User: The target is [Ribosomal protein bS18]-alanine N-acetyltransferase from Faecalibacillus intestinalis.

Target sequence: MSIREMKVDDLKRIVELEKDLFLSPWNEEDFIHELKENPMAGYYILEKENQIIGYIGLWFLGDQCQITTIATDRHFQGQGYASQLMEYALEKSEELHYQNVNLEVRVSNVKAIALYQKFGFKNVAVRKRYYSNGEDAYLMIKELEG

Starting binder: MERARISKLFKFKNGKKVLVFFDPNTPLEEVIEEAIELLEEVKDDEEDAKRVIRFFEEVLIWKEYRR

Folding the sequences together gives this model.
Amino acid sequence: MSIREMKVDDLKRIVELEKDLFLSPWNEEDFIHELKENPMAGYYILEKENQIIGYIGLWFLGDQCQITTIATDRHFQGQGYASQLMEYALEKSEELHYQNVNLEVRVSNVKAIALYQKFGFKNVAVRKRYYSNGEDAYLMIKELEG
Amino acid sequence: MERARISKLFKFKNGKKVLVFFDPNTPLEEVIEEAIELLEEVKDDEEDAKRVIRFFEEVLIWKEYRR
Repeated sequence: MSIREMKVDDLKRIVELEKDLFLSPWNEEDFIHELKENPMAGYYILEKENQIIGYIGLWFLGDQCQITTIATDRHFQGQGYASQLMEYALEKSEELHYQNVNLEVRVSNVKAIALYQKFGFKNVAVRKRYYSNGEDAYLMIKELEG
Repeated sequence: MERARISKLFKFKNGKKVLVFFDPNTPLEEVIEEAIELLEEVKDDEEDAKRVIRFFEEVLIWKEYRR
């Protein structure tokens, strides 16, 4: 079981996960553009027995890291894999001396919110009608110890 | 996944906390106006002013990428 950088060759599987997990999934072209042309991006996958079962996307913006996405295969949820991806992102952000990590999350996603609170993220604002279905988002931030 | 947007929480040495948000459709003039307002808030602290300038330089790079 390992975490590594996402590559273009992974994208067929990643897009399958996107379509299963999200209301407004990214397509392959969206990921290619992000991987090849966004200088701030770090995308990482979680592999178990040579199977991609999750991923996390990060933007490194000045002195902060923003989690753009975190996803786990539906059949592997509830087994601590999202926590492993979160631990990786926080360790990488600390190693690179970022001051905080932030993310947006649907107000209805109580399971994800609980996970983020467990890792020390705090709700600091509401983004009204942030998502395409009109749902609000919480902005959550974890300050990193410096 | 929704198209990503930028969120930034500034914590300035004068004790002020400022939360800014930008999306791909935020007009450049609005971005610049917010940068000017933040620089006025922190003009007496060189390090805070540099943090604001650097952040907004990155927002401009991000907007070019997202165009």

Advisor: All structures and binding changes here are computed, not measured, and reflect how a prediction model rates each variant's interface.

User: The starting binder has no reliable pose, so its contacts are unknown. What happens with Arg3Gly/Phe21Leu/Glu58Asp, in its opening loop, second strand and second helix?

Advisor: Predicted binding decreases. The placement remains too uncertain to say why.

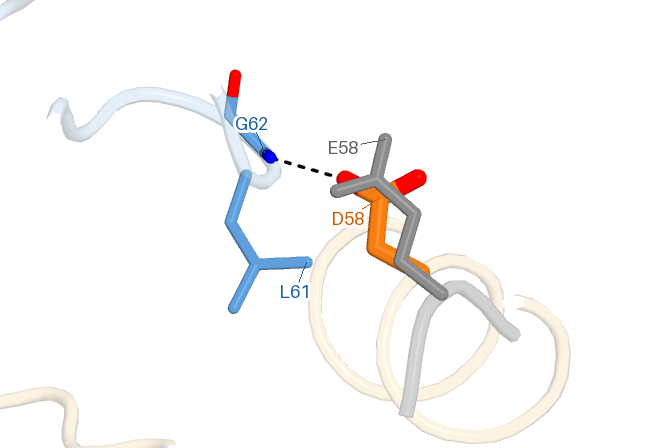
Binder Glu58Asp with target Leu61 and Gly62, the old side chain gray, the new orange and the target blue. Only one of the repeated predictions is pictured each time, with dashes for its possible hydrogen bonds; the description keeps to bonds found in a majority of the models.

User: Is Met1Phe/Glu2Trp/Arg3His, all in that loop, modelled as a poorer binder than the start?

Advisor: Yes, it is predicted to be poorer. The added aromatics bring no dependable pose.

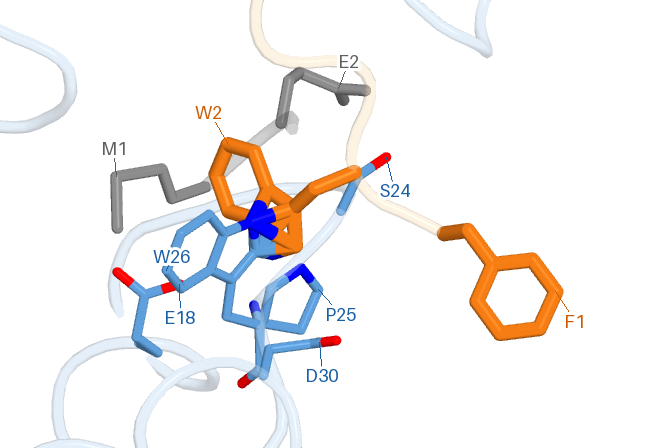
Binder Met1Phe/Glu2Trp with target Glu18, Ser24 and Trp26.

User: Does Ile6Val, in the first strand, leave predicted binding intact?

Advisor: No, it impairs modelled binding, with no trustworthy contacts to explain it.

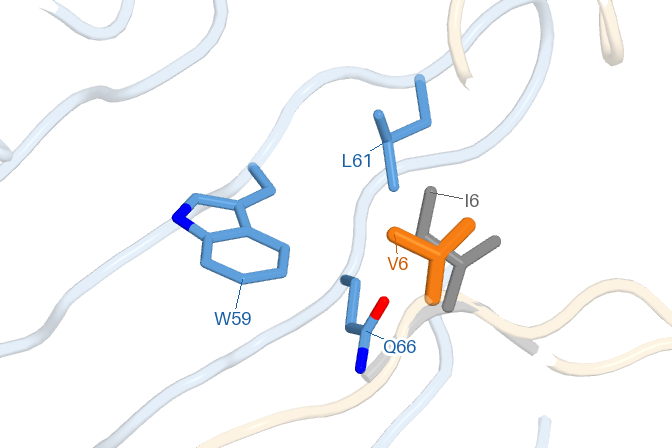
Binder Ile6Val with target Trp59, Leu61 and Gln66.

User: Is Arg66Tyr, in the second helix, predicted to bind better or worse?

Advisor: Neither; the prediction is about the same, and the pose stays unresolved.

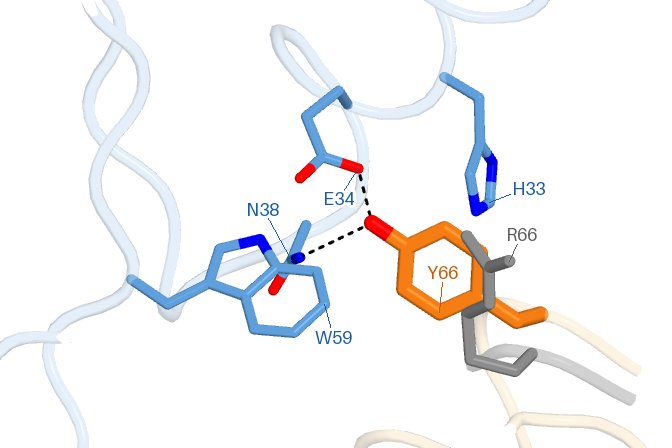
Binder Arg66Tyr with target His33, Glu34 and Trp59.

User: Identify the impact of Ala4Leu/Phe21Leu/Glu58Asp, which includes a larger loop residue.

Advisor: Computed binding strength decreases, again without a clear pose. The start remains the working design.

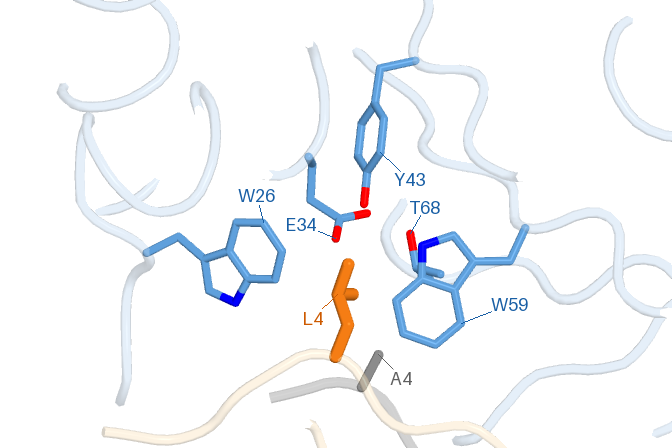
Binder Ala4Leu with target Trp26, Trp59 and Thr68.

User: How would modelled binding shift with Leu9Phe/Val20Leu/Arg66Tyr, in the two strands and second helix?

Advisor: It is predicted to strengthen greatly, making this the working design. A credible pose appears: Phe9 hydrogen-bonds through its backbone to target Gln64 and Asn100 and packs against Asn100, Ile141 and Glu143. Leu20 has no lasting target contact, and Tyr66 only grazes the surface. Phe9 may anchor the strand against the target's sheet, though no variant isolates it.

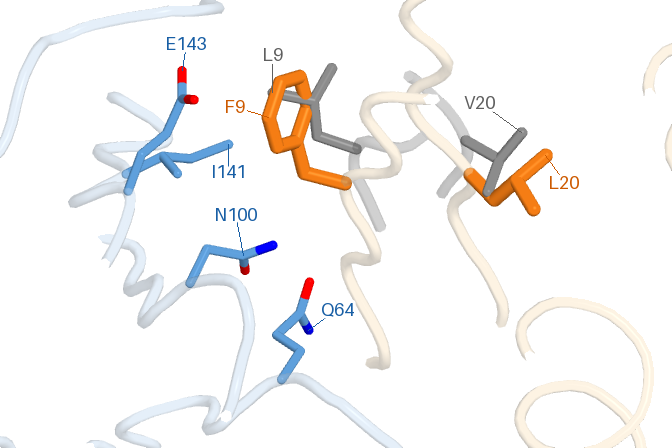
Binder Leu9Phe/Val20Leu with target Gln64, Asn100, Ile141 and Glu143.

User: What happens with Ser7Gln/Lys11Glu/Ile61Tyr? Ser7 hydrogen-bonds to target Glu104 and Arg127, and through its backbone to Gln64, Gln66 and Asn102. Lys11 forms a salt bridge with target Glu143, and Ile61 rests on Pro39.

Advisor: Predicted binding falls sharply, and the pose becomes unreliable. Glutamine may crowd serine's polar site, glutamate could repel Glu143, and tyrosine may be too bulky, but their effects cannot be separated.

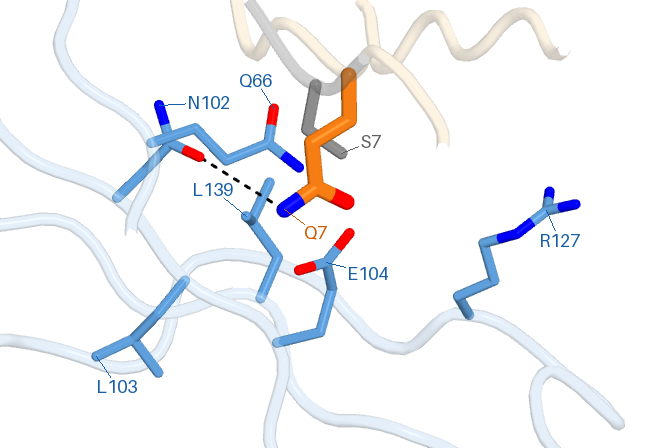
Binder Ser7Gln with target Asn102, Glu104 and Arg127.

User: Phe21 packs against target Arg127 and Leu139. Is Phe21Trp expected to be a poorer binder than the working design?

Advisor: Yes, far poorer in the prediction, with no settled pose. The larger ring probably fits this spot less well.

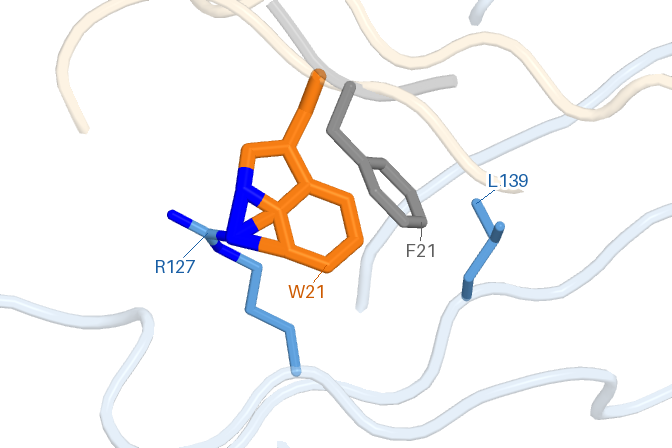
Binder Phe21Trp with target Arg127 and Leu139.

User: The binder's last residue, Arg67, has no consistent target contact. Does Arg67Gln leave computed binding intact?

Advisor: Yes, modelled binding is essentially untouched. Gln67 also stays clear of the target, which likely explains it. The working design keeps arginine.

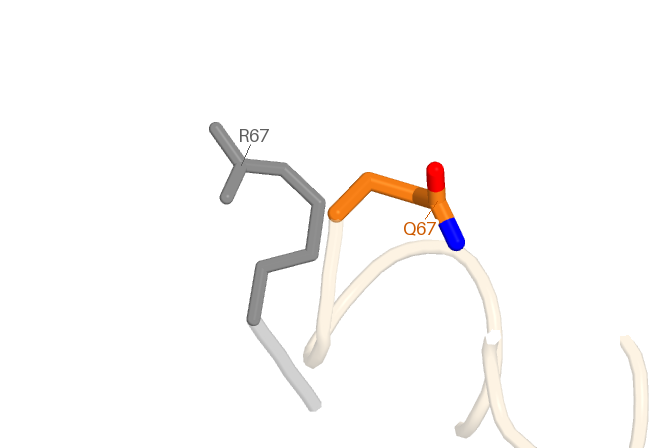
Binder Arg67Gln, with no target residue close enough to draw.

User: Lys8, in the first strand, forms a salt bridge with target Asp63, hydrogen-bonds to Leu61's backbone and packs on Gln64. Is Lys8Ala expected to bind better or worse?

Advisor: Better; predicted binding improves, and this becomes the working design. Ala8 merely brushes target Gln64 and Asn102, and some contacts near the binder's N-terminus are lost. However, binder Phe55 now packs on target Leu61, and Glu58 hydrogen-bonds to Gly62's backbone. Removing the long lysine may let the helix settle there.

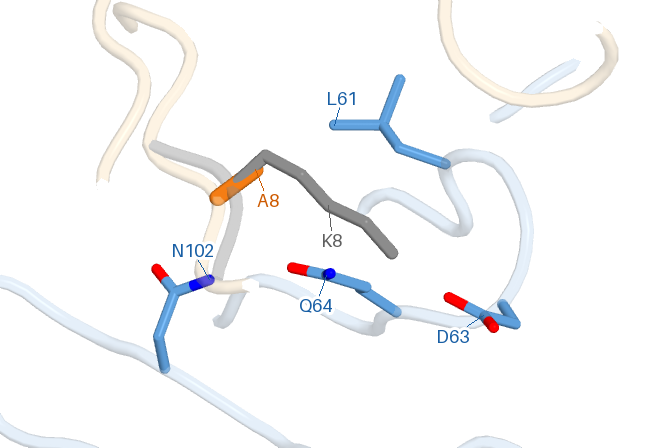
Binder Lys8Ala with target Leu61, Asp63 and Gln64.

User: Identify the impact of Glu2Arg/Arg5Lys/Phe21Lys. Glu2 pairs with target Arg106 and packs on Tyr131. Arg5 hydrogen-bonds to target Gln66 and Tyr130 and packs on the latter. Phe21 still lies against Arg127 and Leu139.

Advisor: Computed binding strength drops steeply. Arg2 switches to target Asp30 and Glu34, Lys5 loses the hydrogen bond to Tyr130, and Lys21 leaves Leu139 while placing positive charge beside Arg127. That repulsion and the rerouted loop may both contribute.

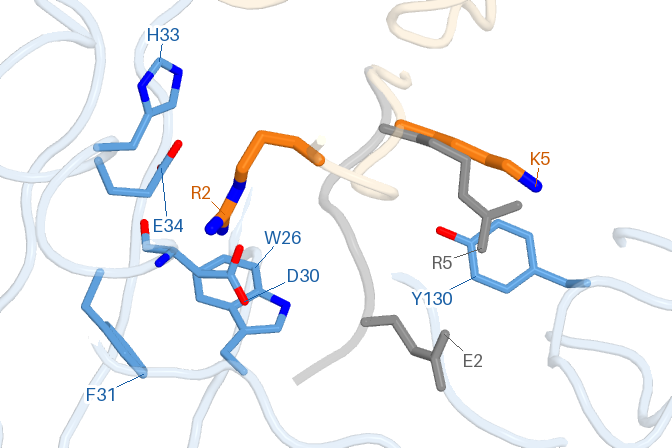
Binder Glu2Arg/Arg5Lys with target Asp30, Glu34 and Tyr130.

User: Ala4 packs on target Trp59. How would predicted binding shift with Ala4Ser?

Advisor: It is not expected to shift, so alanine stays. Ser4 makes only glancing contact with Trp59, but new loop contacts, including a salt bridge from binder Arg3 to target Glu18, may compensate.

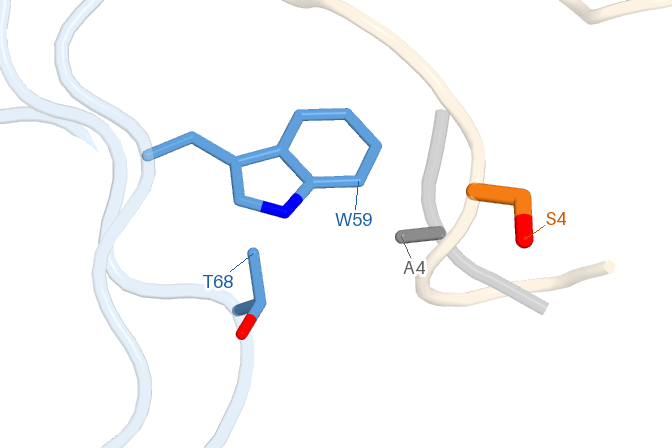
Binder Ala4Ser with target Trp59 and Thr68.

User: What happens with Ala4Val/Ala8Met/Phe10Tyr? Ala4 sits on target Trp59, while Ala8 and Phe10 only skim the area around Gln64.

Advisor: Predicted binding decreases. Val4 packs on target Trp59 and Thr68, Met8 packs on Gln64, and Tyr10 remains peripheral. Binder Arg5 also approaches the like charge of target Arg127. The added bulk may displace the strand, though no single edit can be blamed.

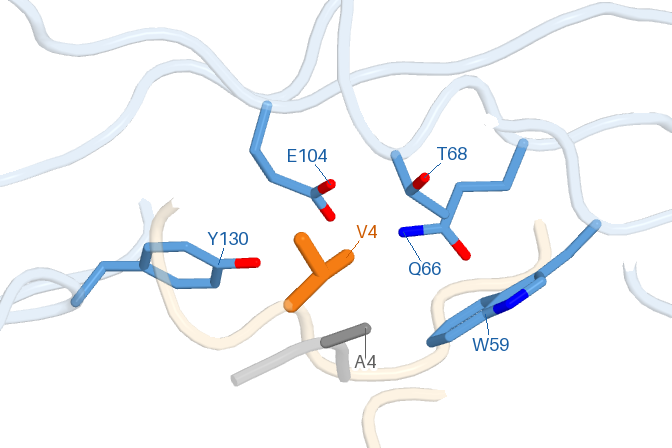
Binder Ala4Val with target Trp59, Gln66 and Thr68.

User: Is Phe21Leu alone, at the contact with target Arg127 and Leu139, predicted to be a poorer binder?

Advisor: Yes, it is modelled as poorer. Leu21 keeps Arg127 but loses Leu139, although binder Ser7 and Leu19 now touch it. Phenylalanine's flat ring seems the right size to span both.

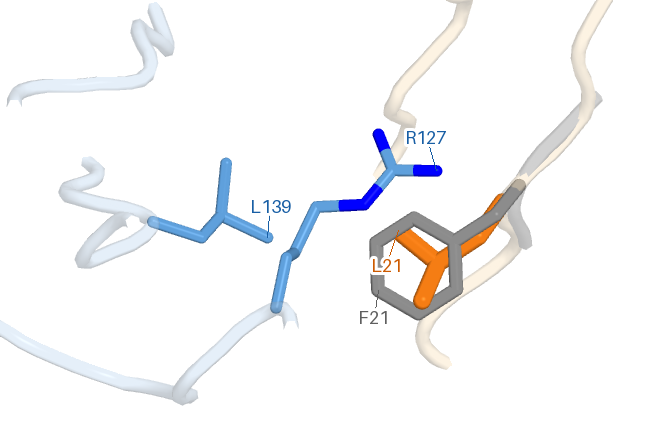
Binder Phe21Leu with target Arg127 and Leu139.

User: Does Met1Tyr/Phe21Trp/Tyr65Leu leave modelled binding intact? Met1 packs among target Glu18, Trp26, Phe31 and Thr69, with backbone hydrogen bonds to Glu18 and Ser24. Phe21 covers Arg127 and Leu139. Tyr65 packs on target His33, Glu37 and Asn38 and hydrogen-bonds to Glu34.

Advisor: No, it impairs predicted binding. Tyr1 retains only Trp26, and Leu65 keeps Asn38 and forms a backbone hydrogen bond to His33. Trp21 holds both partners and adds Ala125, but was unfavorable alone. It and the loosened N-terminus are plausible causes.

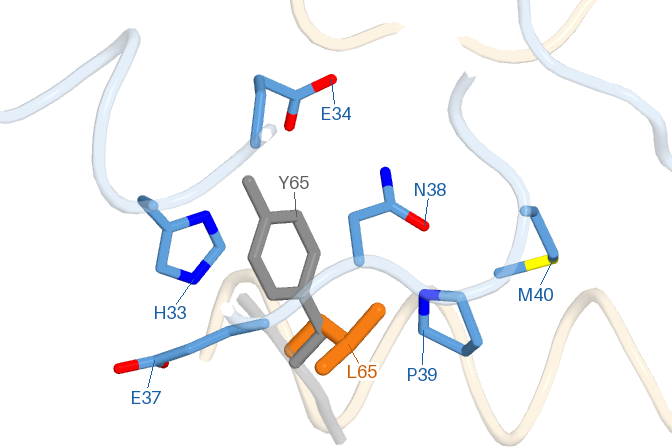
Binder Tyr65Leu with target His33, Glu34 and Asn38.

User: Is Lys17Thr/Glu58Asp/Tyr65Ser predicted to bind better or worse? Lys17, in the second strand, stays off the target. Glu58 touches target Leu61 and hydrogen-bonds to Gly62's backbone, and Tyr65 lies along His33, Glu34, Glu37 and Asn38.

Advisor: Much better by prediction, so this becomes the working design. Thr17 stays off the target too. Asp58 keeps glutamate's contacts and adds target Met40, while Ser65 hydrogen-bonds to His33 through both backbone and side chain. Shorter side chains may seat the helix more snugly. Credit belongs to the set, since Glu58Asp also appeared in two unfavorable variants of the start.

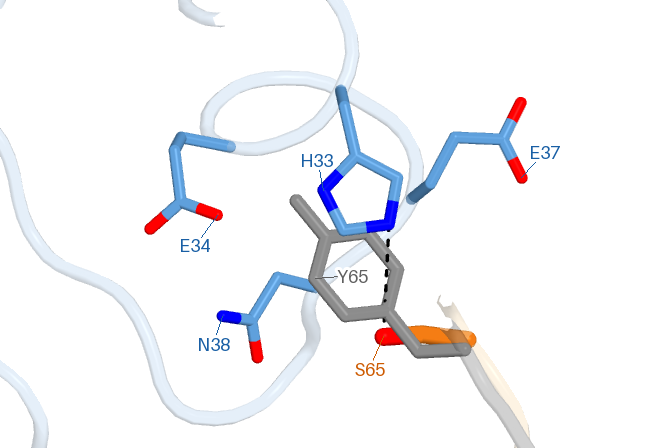
Binder Tyr65Ser with target His33, Glu34 and Asn38.

User: Identify the impact of Lys11Arg/Arg51Asn/Phe55Thr. Lys11 and Arg51 form salt bridges with target Glu143 and Asp63, respectively, and Phe55 packs on Leu61.

Advisor: Computed binding strength decreases greatly. Arg11 keeps its salt bridge and Thr55 still touches Leu61. Asn51 meets Asp63 without a charge, though binder Arg54 takes over that pairing. Binder Phe9 also loses its hold on target Asn100. That loss and threonine's smaller nonpolar surface may contribute.

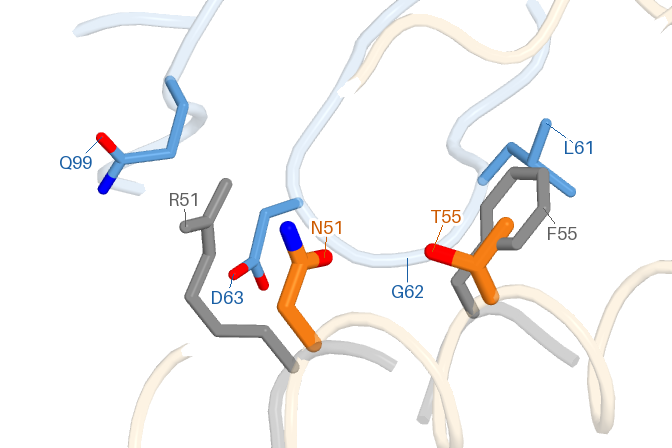
Binder Arg51Asn/Phe55Thr with target Leu61, Gly62 and Asp63.

User: Which design is best overall, and what does this target want?

Advisor: The best carries Lys8Ala/Leu9Phe/Lys17Thr/Val20Leu/Glu58Asp/Tyr65Ser/Arg66Tyr. It has a confidently modelled interface and is predicted to bind far better than the start.

Final binder: MERARISAFFKFKNGKTVLLFFDPNTPLEEVIEEAIELLEEVKDDEEDAKRVIRFFEDVLIWKESYR

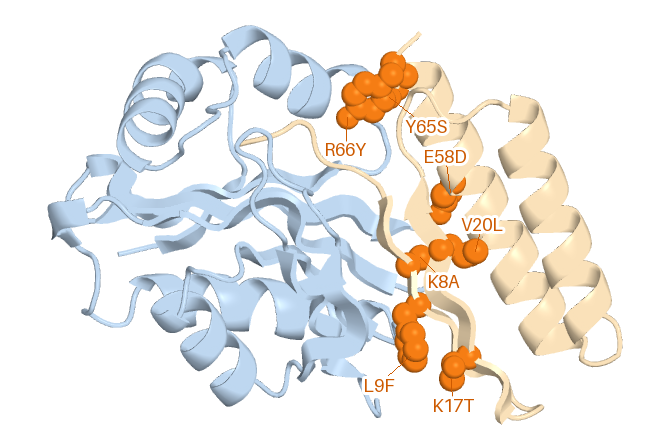
The final complex, with the target pale blue, the binder pale orange and side chains that differ from the start as orange spheres.

The predictions favor a binder strand that hydrogen-bonds along target Gln64, Gln66, Asn100 and Asn102. It carries small, polar Ser7 toward Glu104 and Arg127, compact Ala8, aromatic Phe9 on Ile141, and positive Lys11 by Glu143. On the second strand, Phe21 spans target Arg127 and Leu139. In the opening loop, Met1 lies on target Trp26, Glu2 by Tyr131 and Ser132, a small residue 4 on Trp59, and Arg5 on Tyr130.

On the helix, they favor positive Arg51 near target Asp63, nonpolar Phe55 on Leu61, short Asp58 by Met40 and Gly62, and small, polar Ser65 at His33. Many of these preferences rest on combined edits.

The clearest things to avoid are tryptophan or leucine at binder position 21 and lysine at 8. More tentatively, the predictions disfavor aromatics at position 1, positive charge at 2 or 21, negative charge at 11, and a longer side chain at 7.